# Lab notebook: a nanobody against the phage XkdN-like protein

Target, phage XkdN-like protein from Eubacteriales (possibly one domain of it): MEENRLPYETLKIGDTEYKLKISASSAIEIEKKTGKSLVAGMADFDKLETVTLYLWGALNRFQANIDVRKAQEIYDDYIDAGGDLSDMAEILFKTLTVSGFFKRQQAEKLLALAEKAESGAVQES

Starting binder, a nanobody numbered sequentially along the chain: DVQLQASGGGSVQAGGSLRLSCVASQNTGLFFDIGWYRQVPGSQRERVALILYSIIDYAGSVEGRFTISRDNAKNSIYLQMNNLKPEDSAVYYCRAFKRKSYWGQGTQVTVSS

Backbone model:
């Protein structure tokens, strides 16, 4: 029953489809640029610079010669086709999952990490 | 900054249902996580339900009875509370997180036997 397929996420823009997966080397470059672990940087997915940097890392595994400027252009195409920033953030979250940086057990860690990052505010009672 | 307005609380008999709503001043899809908490006097706030991207998490005491949902077009989240029990009585708060927590004003839920 099981068909072995390369796990990846897809980004559809009209009739164009991109395969998304983040390699270890791209993840390291993202971490260097953000100064945060790949997973911790997801807290900044409300910022275009962070989102397009992650999109760059997601694109360059299967599409040749993608730099950050091209990733920003692809983001613009996505917006022009009716997408928005929150839709892209969800796609990138799923991309992290299929890339192996985020597993079911790490989902619980992610929730705990989000709570820890706000520990002072949450503990006001 | 982000402002949250919670509503839909009230009094209901055990076994009844209520639907809480929370309207945000910004697009709810831009928050890292968003959810509902509750507090009884003398206790810490406890997480009831949370959405983090495609992850939905419920406290064990409400799983199967409560459903959280989100409508990003209306900047809103909802908590459908079914089969309510007296122990569900609390002040319910919506919370959104984007680098820090933003809390709504509480809405009282009272469930009588």
């Amino acid at each position: 029953m099981e068909e072995n397929r390369l796990p990846y996420e897809t980004l559809k823009i009209g009739d164009t489809e991109y395969k998304l997966k983040i390699s270890a080397s791209s993840a390291i470059e993202i971490e260097k640029k953000t100064g945060k672990s790949l997973v911790a940087g997801m807290a900044d997915f409300d910022k275009l610079e962070t989102v397009t940097l992650y999109l760059w890392g997601a694109l360059n595994r299967f599409q040749a010669n993608i730099d950050v400027r091209k990733a920003q252009e692809i983001y613009d195409d996505y917006i022009d086709a009716g997408g928005d920033l929150s839709d892209m953030a969800e796609i990138l979250f799923k991309t992290l999952t299929v890339s192996g940086f985020f597993k079911r057990q790490q989902a619980e860690k992610l929730l705990a990490l989000a709570e820890k990052a706000e520990s002072g505010a949450v503990q006001e009672s | 900054d982000v402002q949250l307005q919670a509503s839909g609380g009230g009094s209901v008999q055990a076994g009844g249902s209520l639907r809480l709503s929370c309207v945000a001043s910004q697009n709810t899809g831009l928050f890292f996580d968003i959810g509902w908490y509750r507090q009884v006097p003398g206790s810490q706030r406890e997480r009831v339900a949370l959405i983090l991207y495609s992850i939905i998490d419920y406290a064990g005491s409400v799983e199967g009875r409560f459903t959280i949902s989100r409508d990003n077009a209306k900047n809103s989240i909802y908590l459908q509370m079914n089969n309510l029990k007296p122990e569900d009585s609390a002040v319910y708060y919506c919370r959104a997180f984007k680098r820090k927590s933003y809390w709504g004003q509480g809405t009282q839920v009272t469930v009588s036997s």

Every structure here is a computed model, and every effect on binding is an estimate drawn from such models; none of it has been tested at the bench.

## 1. D33W

Relative to the parent, the D33W change is predicted to make the interaction with the target stronger. Position 33 is in CDR1. In the parent, D33 only grazes the target's A114; in the mutant, W33 lies against the target's L111. Nearby, the binder's Y37 gains a hydrogen bond to target E115 and R95 gains a salt bridge to the same residue, while Y53 gives up its hydrogen bond to the backbone of target M42. A likely reason is that a large aromatic ring suits a greasy leucine better than a small charged group does. W33 is carried forward into the new parent.

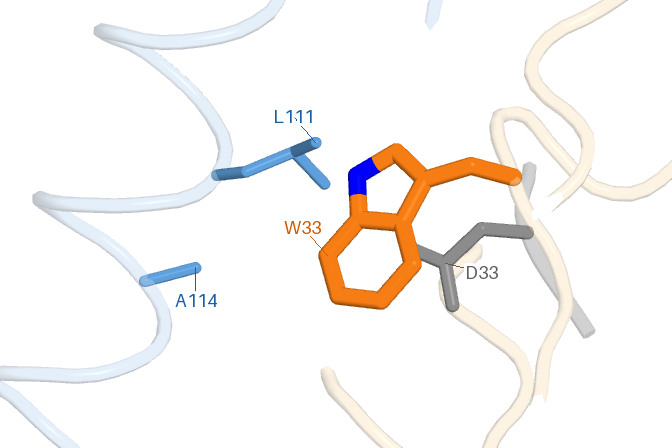
Close-up of D33W, with the old side chain in gray, the new one in orange and target residues L111 and A114 in blue. In every panel, a dashed line is a polar contact in that particular model; the description keeps to bonds found in a majority of the models.

## 2. F32Y

By the model's reckoning, the F32Y mutant is a weaker binder than the parent. F32, also in CDR1, rests against target M42, A43 and L110. Y32 keeps the first two and swaps L110 for A114. The charged neighbors change more: R47 trades its salt bridge with target E115 for one with E108, R95 loses its salt bridge with E118, and Y37 loses its hydrogen bond to E115. The added hydroxyl may sit poorly among these mostly nonpolar side chains. The parent keeps F32.

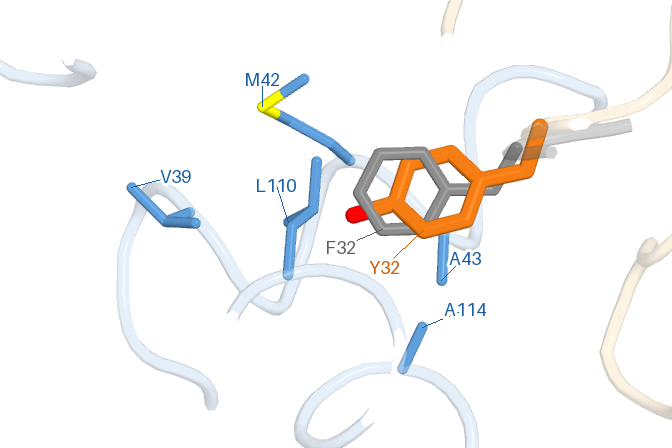
Close-up of F32Y with target residues V39, M42, A43, L110 and A114.

## 3. L50M + Y53W

The L50M + Y53W change seems to hurt, and by a large margin in the prediction. Both positions are in CDR2. In the parent, L50 lies against target L111, and Y53 sits among target M42, A89, E90 and F93. For the mutant, the model finds no placement it can trust, so there are no new contacts to read. Tryptophan is bulkier than tyrosine and might crowd position 53, but the two changes came together and neither can be blamed alone. The parent stays as it was.

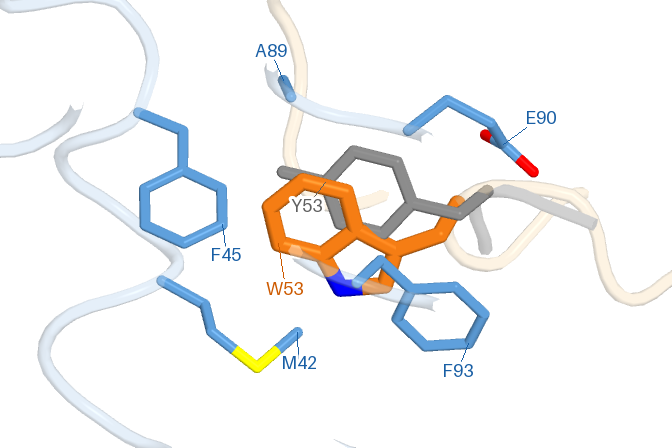
Close-up of Y53W, laid onto the earlier design's pose, with target residues M42, F45, A89, E90 and F93.

## 4. L50N + D57I

Relative to the parent, the L50N + D57I mutant is predicted to make a stronger interaction with the target. Both changes are in CDR2. N50 still lies against target L111, as L50 did. At 57 the chemistry switches: D57 forms a salt bridge with target R104, whereas I57 gives that up and settles against A107, E108 and L111. The framework residue R47 also comes to rest on L111. The extra nonpolar contact from I57 may outweigh the lost charge pair, though the pair of changes is not separated here. Both N50 and I57 are carried forward.

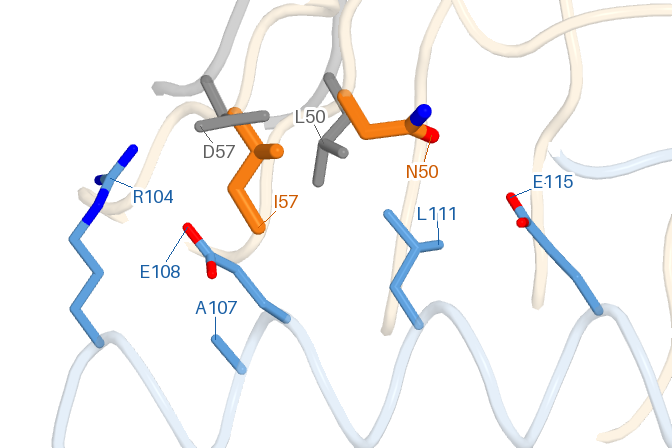
Close-up of L50N and D57I with target residues R104, A107, E108, L111 and E115.

## 5. F32R + R99Q

By the model's reckoning, the F32R + R99Q mutant is a far weaker binder than the parent. F32 in CDR1 lies against target M42, A43 and L110. R99 in CDR3 forms salt bridges with target D44 and D46 and a hydrogen bond to the backbone of A43, despite having the like-charged K47 nearby. The mutant's pose is too uncertain to show what replaces these. It puts a charge where a nonpolar ring was and removes one that faced two acids; either could plausibly cost binding, and the test does not say which. The parent is unchanged.

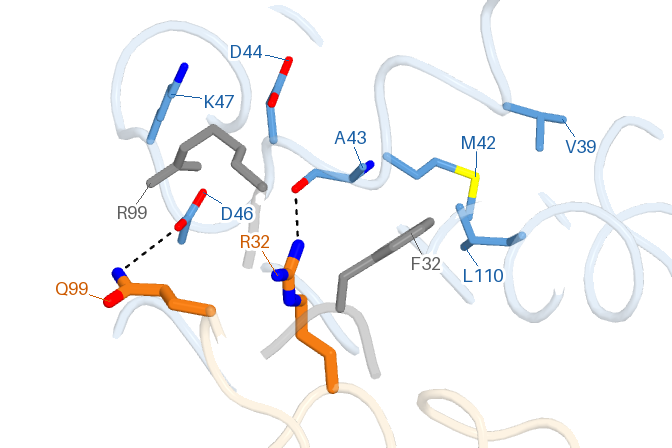
Close-up of F32R and R99Q with target residues V39, M42, A43, D44, D46, K47 and L110.

## 6. F97Y

The F97Y change seems to do nothing: the prediction puts it about level with the parent. F97, in CDR3, lies against target A114 and E118. Y97 holds no lasting contact with the target, while I55 of the binder picks up target R104. The contacts alone would suggest some loss at 97, so they don't fully explain the even result. With no gain to keep, F97 stays in the parent.

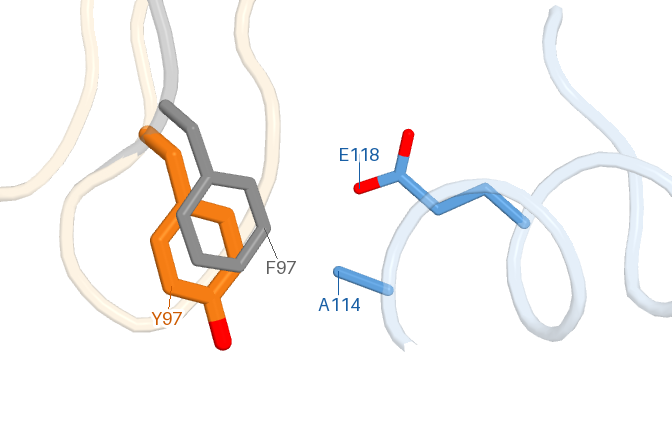
Close-up of F97Y with target residues A114 and E118.

## 7. I55H + R95Y

Relative to the parent, the I55H + R95Y mutant is predicted to make the interaction with the target much weaker. I55, in CDR2, lies against target F93, F102 and A107. R95, in CDR3, makes only glancing contact with L111, E115 and E118. The model cannot place the mutant reliably, so the new side chains have no contacts to compare. R95Y does remove a positive charge beside two acids, but with I55H present as well, the cause stays open. Neither change is kept.

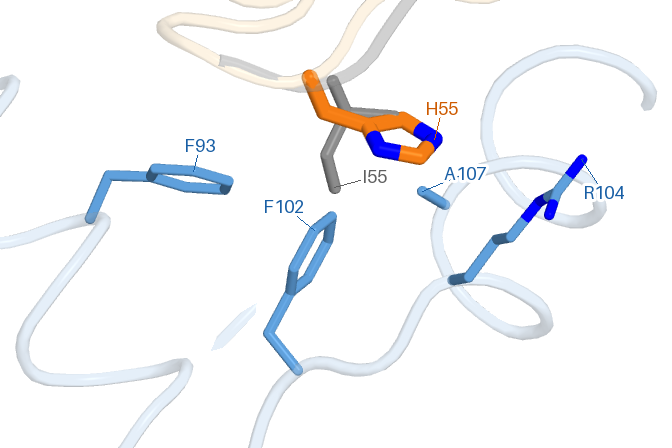
Close-up of I55H with target residues F93, F102, R104 and A107.

## 8. Y53I + R99Q

By the model's reckoning, the Y53I + R99Q mutant is a weaker binder than the parent. The binder shifts on the target. Y53 leaves M42, A89 and E90, and I53 instead meets V39, F93, L96 and F102. At 99, the salt bridges with target D44 and D46 give way to a single hydrogen bond from Q99 to D44. N27, F32 and L52 each gain a contact, while I55 loses F93 and K98 loses D46. Losing a positive charge in front of acids is a plausible part of the cost, though Y53I may share it. The parent keeps Y53 and R99.

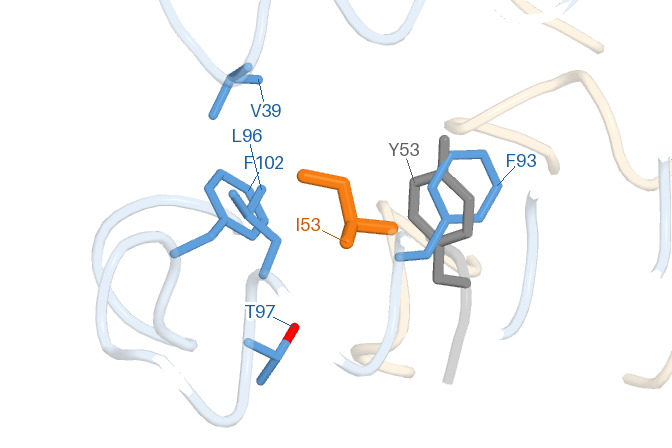
Close-up of Y53I, the old binder laid onto the new pose, with target residues V39, F93, L96, T97 and F102.

## 9. G29S

The G29S change seems to hurt. Position 29 is in CDR1, at the edge of the interface. G29 just brushes target S86, and S29 does the same. No other contact is seen to change, so the contacts don't explain the predicted loss. The parent keeps G29.

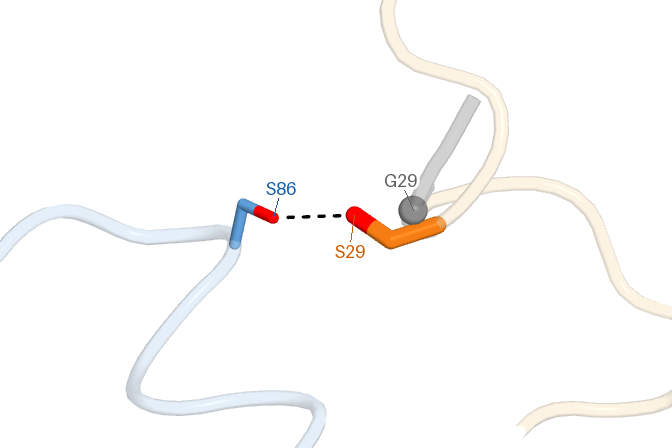
Close-up of G29S with target residue S86.

## 10. G29N + I56L

Relative to the parent, the G29N + I56L mutant is predicted to make a far weaker interaction with the target. G29 has its light contact with target S86. I56, in CDR2, forms a hydrogen bond through its own backbone to target R104. The mutant gives no dependable pose, so the fate of either contact is unknown. Asparagine is much larger than glycine, which may matter at 29, but I56L cannot be ruled out. The parent stands.

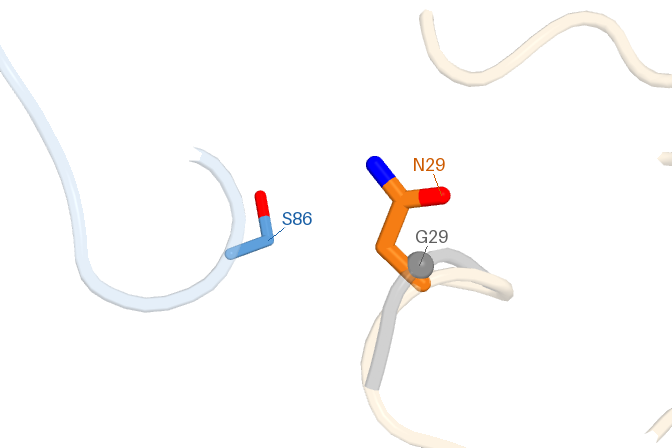
Close-up of G29N, laid onto the earlier design's pose, with target residue S86.

## 11. N27D

By the model's reckoning, the N27D mutant is a far weaker binder than the parent. N27, in CDR1, makes a hydrogen bond to target S86. D27 is nearly the same size, yet the model is no longer sure how the binder sits. Since this is a single change, the loss belongs to it, and the likeliest reason is the new negative charge. The parent keeps N27.

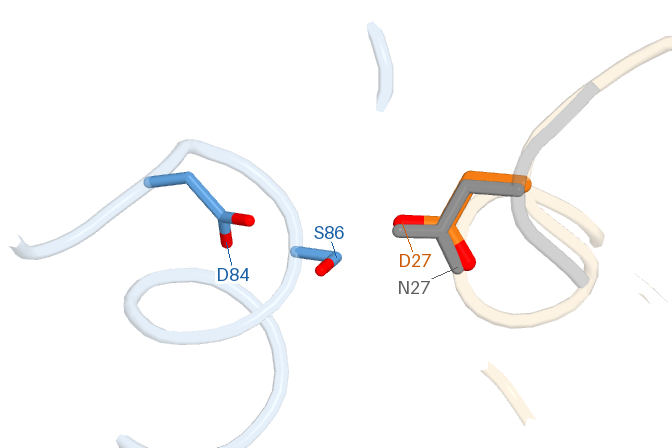
Close-up of N27D, laid onto the earlier design's pose, with target residues D84 and S86.

## 12. I57A + S101Y

The I57A + S101Y change seems to hurt badly. I57, in CDR2, lies against target A107, E108 and L111. S101, in CDR3, lightly meets E118 and V122. No trustworthy pose comes back for the mutant. Alanine offers much less nonpolar surface than isoleucine, and tyrosine is far bulkier than serine; either could be at fault, and the test does not separate them. Both original residues stay.

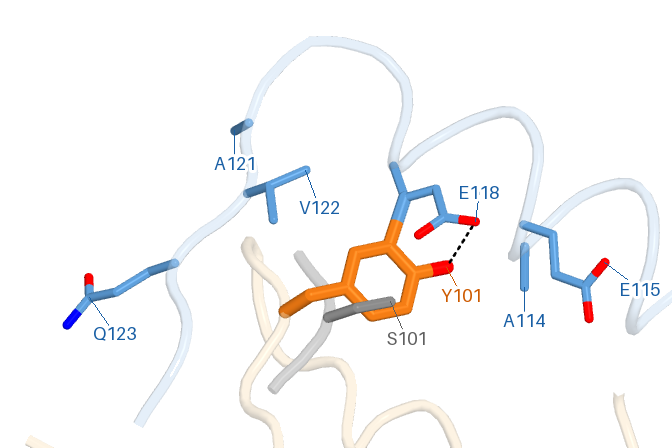
Close-up of S101Y with target residues A114, E115, E118, A121, V122 and Q123.

## 13. F97Q

Relative to the parent, the F97Q change is predicted to make the interaction with the target much weaker. On paper Q97 looks busy: it still touches target A114 and adds hydrogen bonds to that residue's backbone and to E118. But the whole pose moves. F31 gains F45 and D46, and Y53 gains a hydrogen bond to the backbone of M42, while L30 loses D46 and L85 and F32 loses M42. With Y97 predicted to match F97, the inference is that this position wants an aromatic ring. F97 stays.

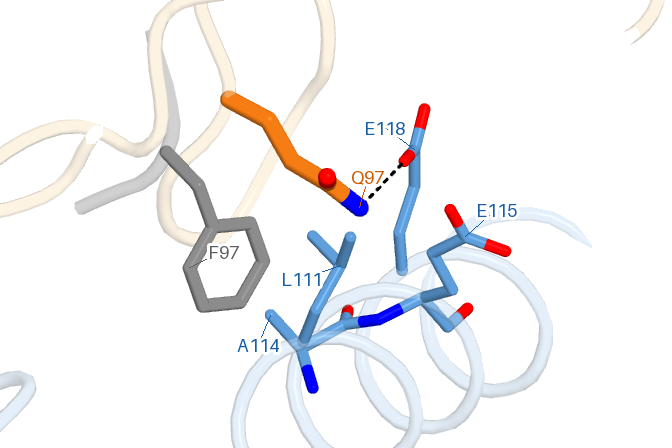
Close-up of F97Q with target residues L111, A114, E115 and E118.

## 14. L30Y + I56V

By the model's reckoning, the L30Y + I56V mutant is a weaker binder than the parent. L30, in CDR1, lies against target D46, L85 and S86; Y30 has only a faint contact with D46. V56 keeps the backbone hydrogen bond to R104 that I56 makes. The pose moves, and R99 loses its hydrogen bond to the backbone of A43. The lost nonpolar contact at 30 is the more visible cost, but the changes were not tried apart. Neither is kept.

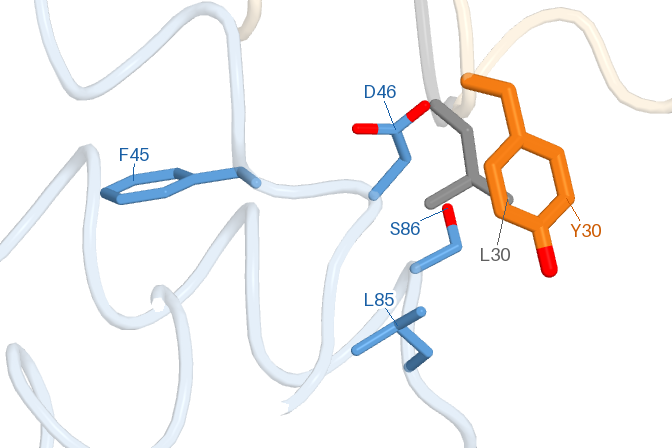
Close-up of L30Y with target residues F45, D46, L85 and S86.

## 15. R95K + R99H

The R95K + R99H change seems to hurt. Both positions are in CDR3. K95 gains a salt bridge with target E118, where R95 has only light contacts. H99, however, merely rests against D44, without the salt bridges to D44 and D46 or the hydrogen bond to the backbone of A43 that R99 makes. Histidine usually carries less positive charge than arginine, which may explain the loss at 99. The parent keeps both arginines.

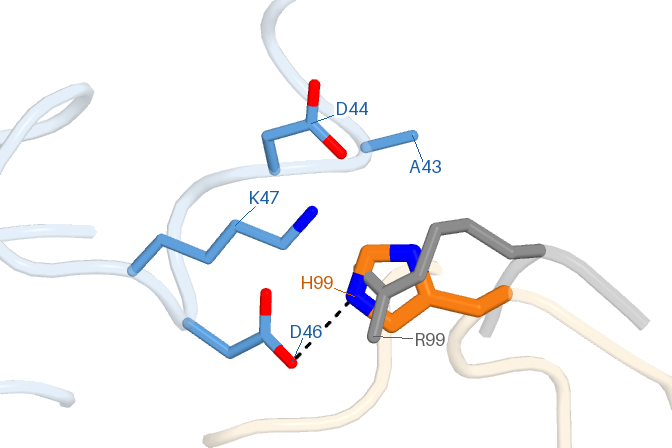
Close-up of R99H with target residues A43, D44, D46 and K47.

## 16. W33Y + Y53W

Relative to the parent, the W33Y + Y53W mutant is predicted to make the interaction with the target far weaker. W33 lies against target A107 and L111, and Y53 against M42, A89, E90 and F93. The mutant's pose can't be relied on, so no new contacts can be described. Both positions remain aromatic, which suggests that the size of each ring may matter as well as its type. The parent keeps W33 and Y53.

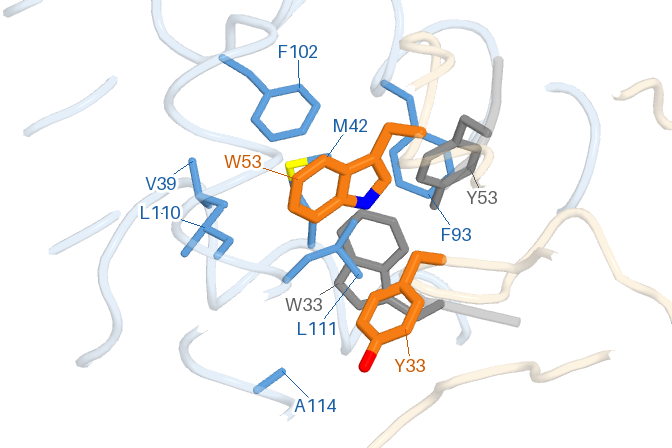
Close-up of W33Y and Y53W with target residues V39, M42, F93, F102, L110, L111 and A114.

## 17. T28I + L52V

By the model's reckoning, the T28I + L52V mutant is a far stronger binder than the parent. Position 28, in CDR1, has no lasting target contact before or after. In CDR2, L52 lies against target F102, whereas V52 sits against A107 and L111. The pose shifts: F32 leaves M42 and A43 for F45, A89 and F93, and Y53 lets go of A89. The smaller valine may let the loop settle differently, but T28I came with it, so the gain belongs to the pair. I28 and V52 are carried forward.

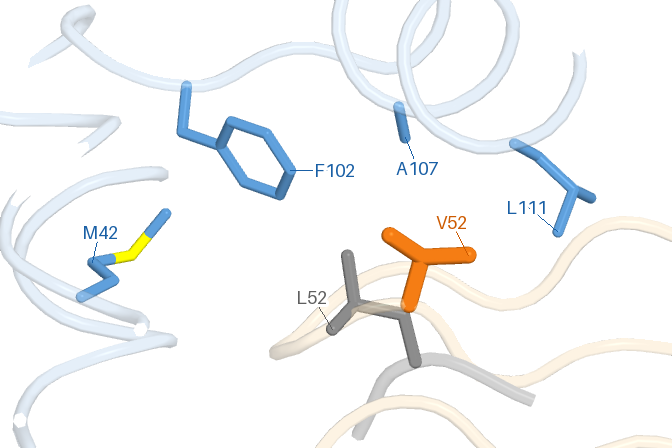
Close-up of L52V with target residues M42, F102, A107 and L111.

## 18. I55H

The I55H change seems to do nothing, with the mutant predicted to be about level with the parent. In the shifted pose, I55 lies against target F102, K103, R104 and A107. H55 keeps all four and adds hydrogen bonds to the backbones of F102 and R104. W33 also gains A114, but Y53 loses A43 and S54 loses its hydrogen bond to the backbone of F93. These gains and losses may roughly cancel. I55 stays in the parent.

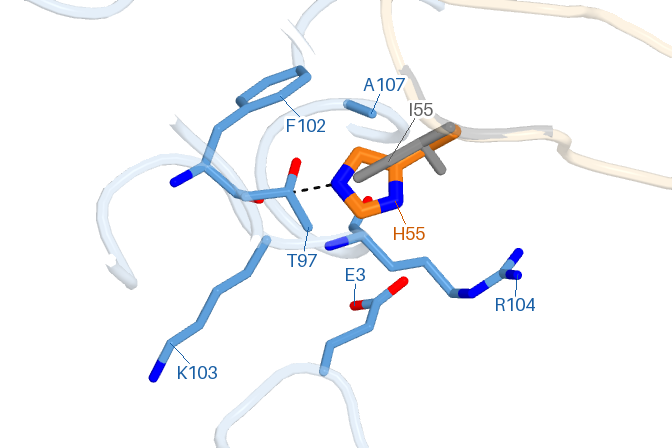
Close-up of I55H with target residues E3, T97, F102, K103, R104 and A107.

## 19. N50D + I56F

Relative to the parent, the N50D + I56F mutant is predicted to make a much weaker interaction with the target. Both positions are in CDR2. N50 lies against target L111, and I56 lightly meets R104. The model gives no pose firm enough to compare. N50D brings a negative charge to a region that includes target E115, a plausible source of repulsion, but the larger ring at 56 could also be to blame. Neither change is kept.

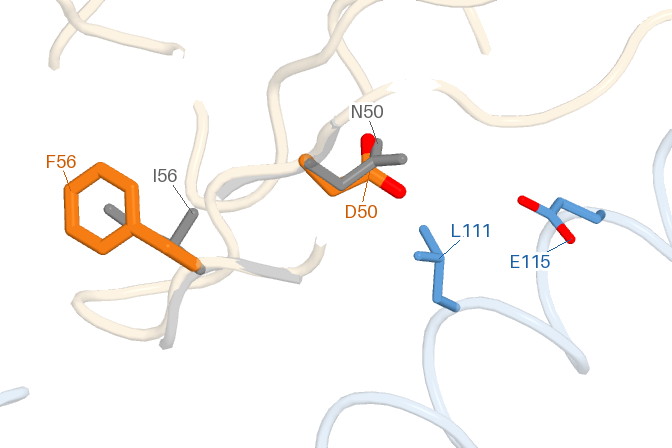
Close-up of N50D and I56F, laid onto the earlier design's pose, with target residues L111 and E115.

## The best design

The parent after mutant 17 remains the best design. It differs from the starting binder by T28I, D33W, L50N, L52V and D57I, and is predicted to bind far more strongly.

Final sequence: DVQLQASGGGSVQAGGSLRLSCVASQNIGLFFWIGWYRQVPGSQRERVANIVYSIIIYAGSVEGRFTISRDNAKNSIYLQMNNLKPEDSAVYYCRAFKRKSYWGQGTQVTVSS

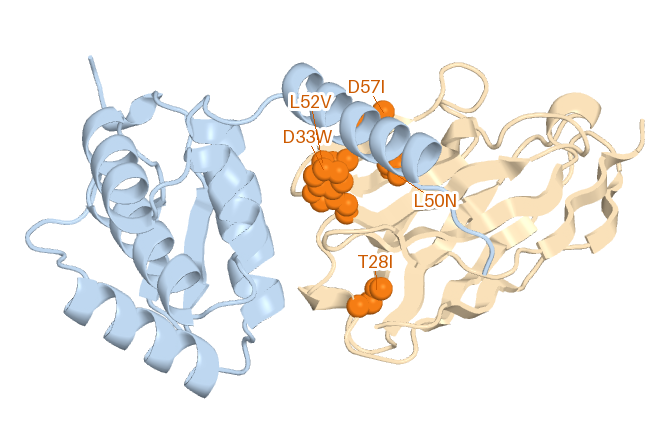
The whole final complex, with the target in pale blue, the binder in pale orange and the side chains that differ from the start as orange spheres.

## What this target wants from a binder

The predictions favor a nonpolar center ringed by well-placed charges. The target offers a greasy surface around F93, F102, A107, L111 and A114. Against it, the binder does best with tryptophan at 33, the clearest single gain, and phenylalanine at 32, where even tyrosine costs something. An aromatic ring is favored at 97. Isoleucine at 57 and valine at 52 look good, though each arrived with a partner. Position 55 accepts isoleucine or histidine in the final pose.

Around this center, the target's acids favor positive partners: in the final model, R47 pairs with E115 and K98 with D46. R99 was replaced only alongside other changes and before the pose shifted, but every such mutant came out weaker, so keeping it is the cautious choice.

At the CDR1 edge, the predictions favor asparagine at 27 and glycine at 29. What to avoid most clearly is a negative charge at 27 or glutamine at 97. Tryptophan at 53 and aspartate at 50 also look risky, but they were tried only in company, so those warnings are weaker.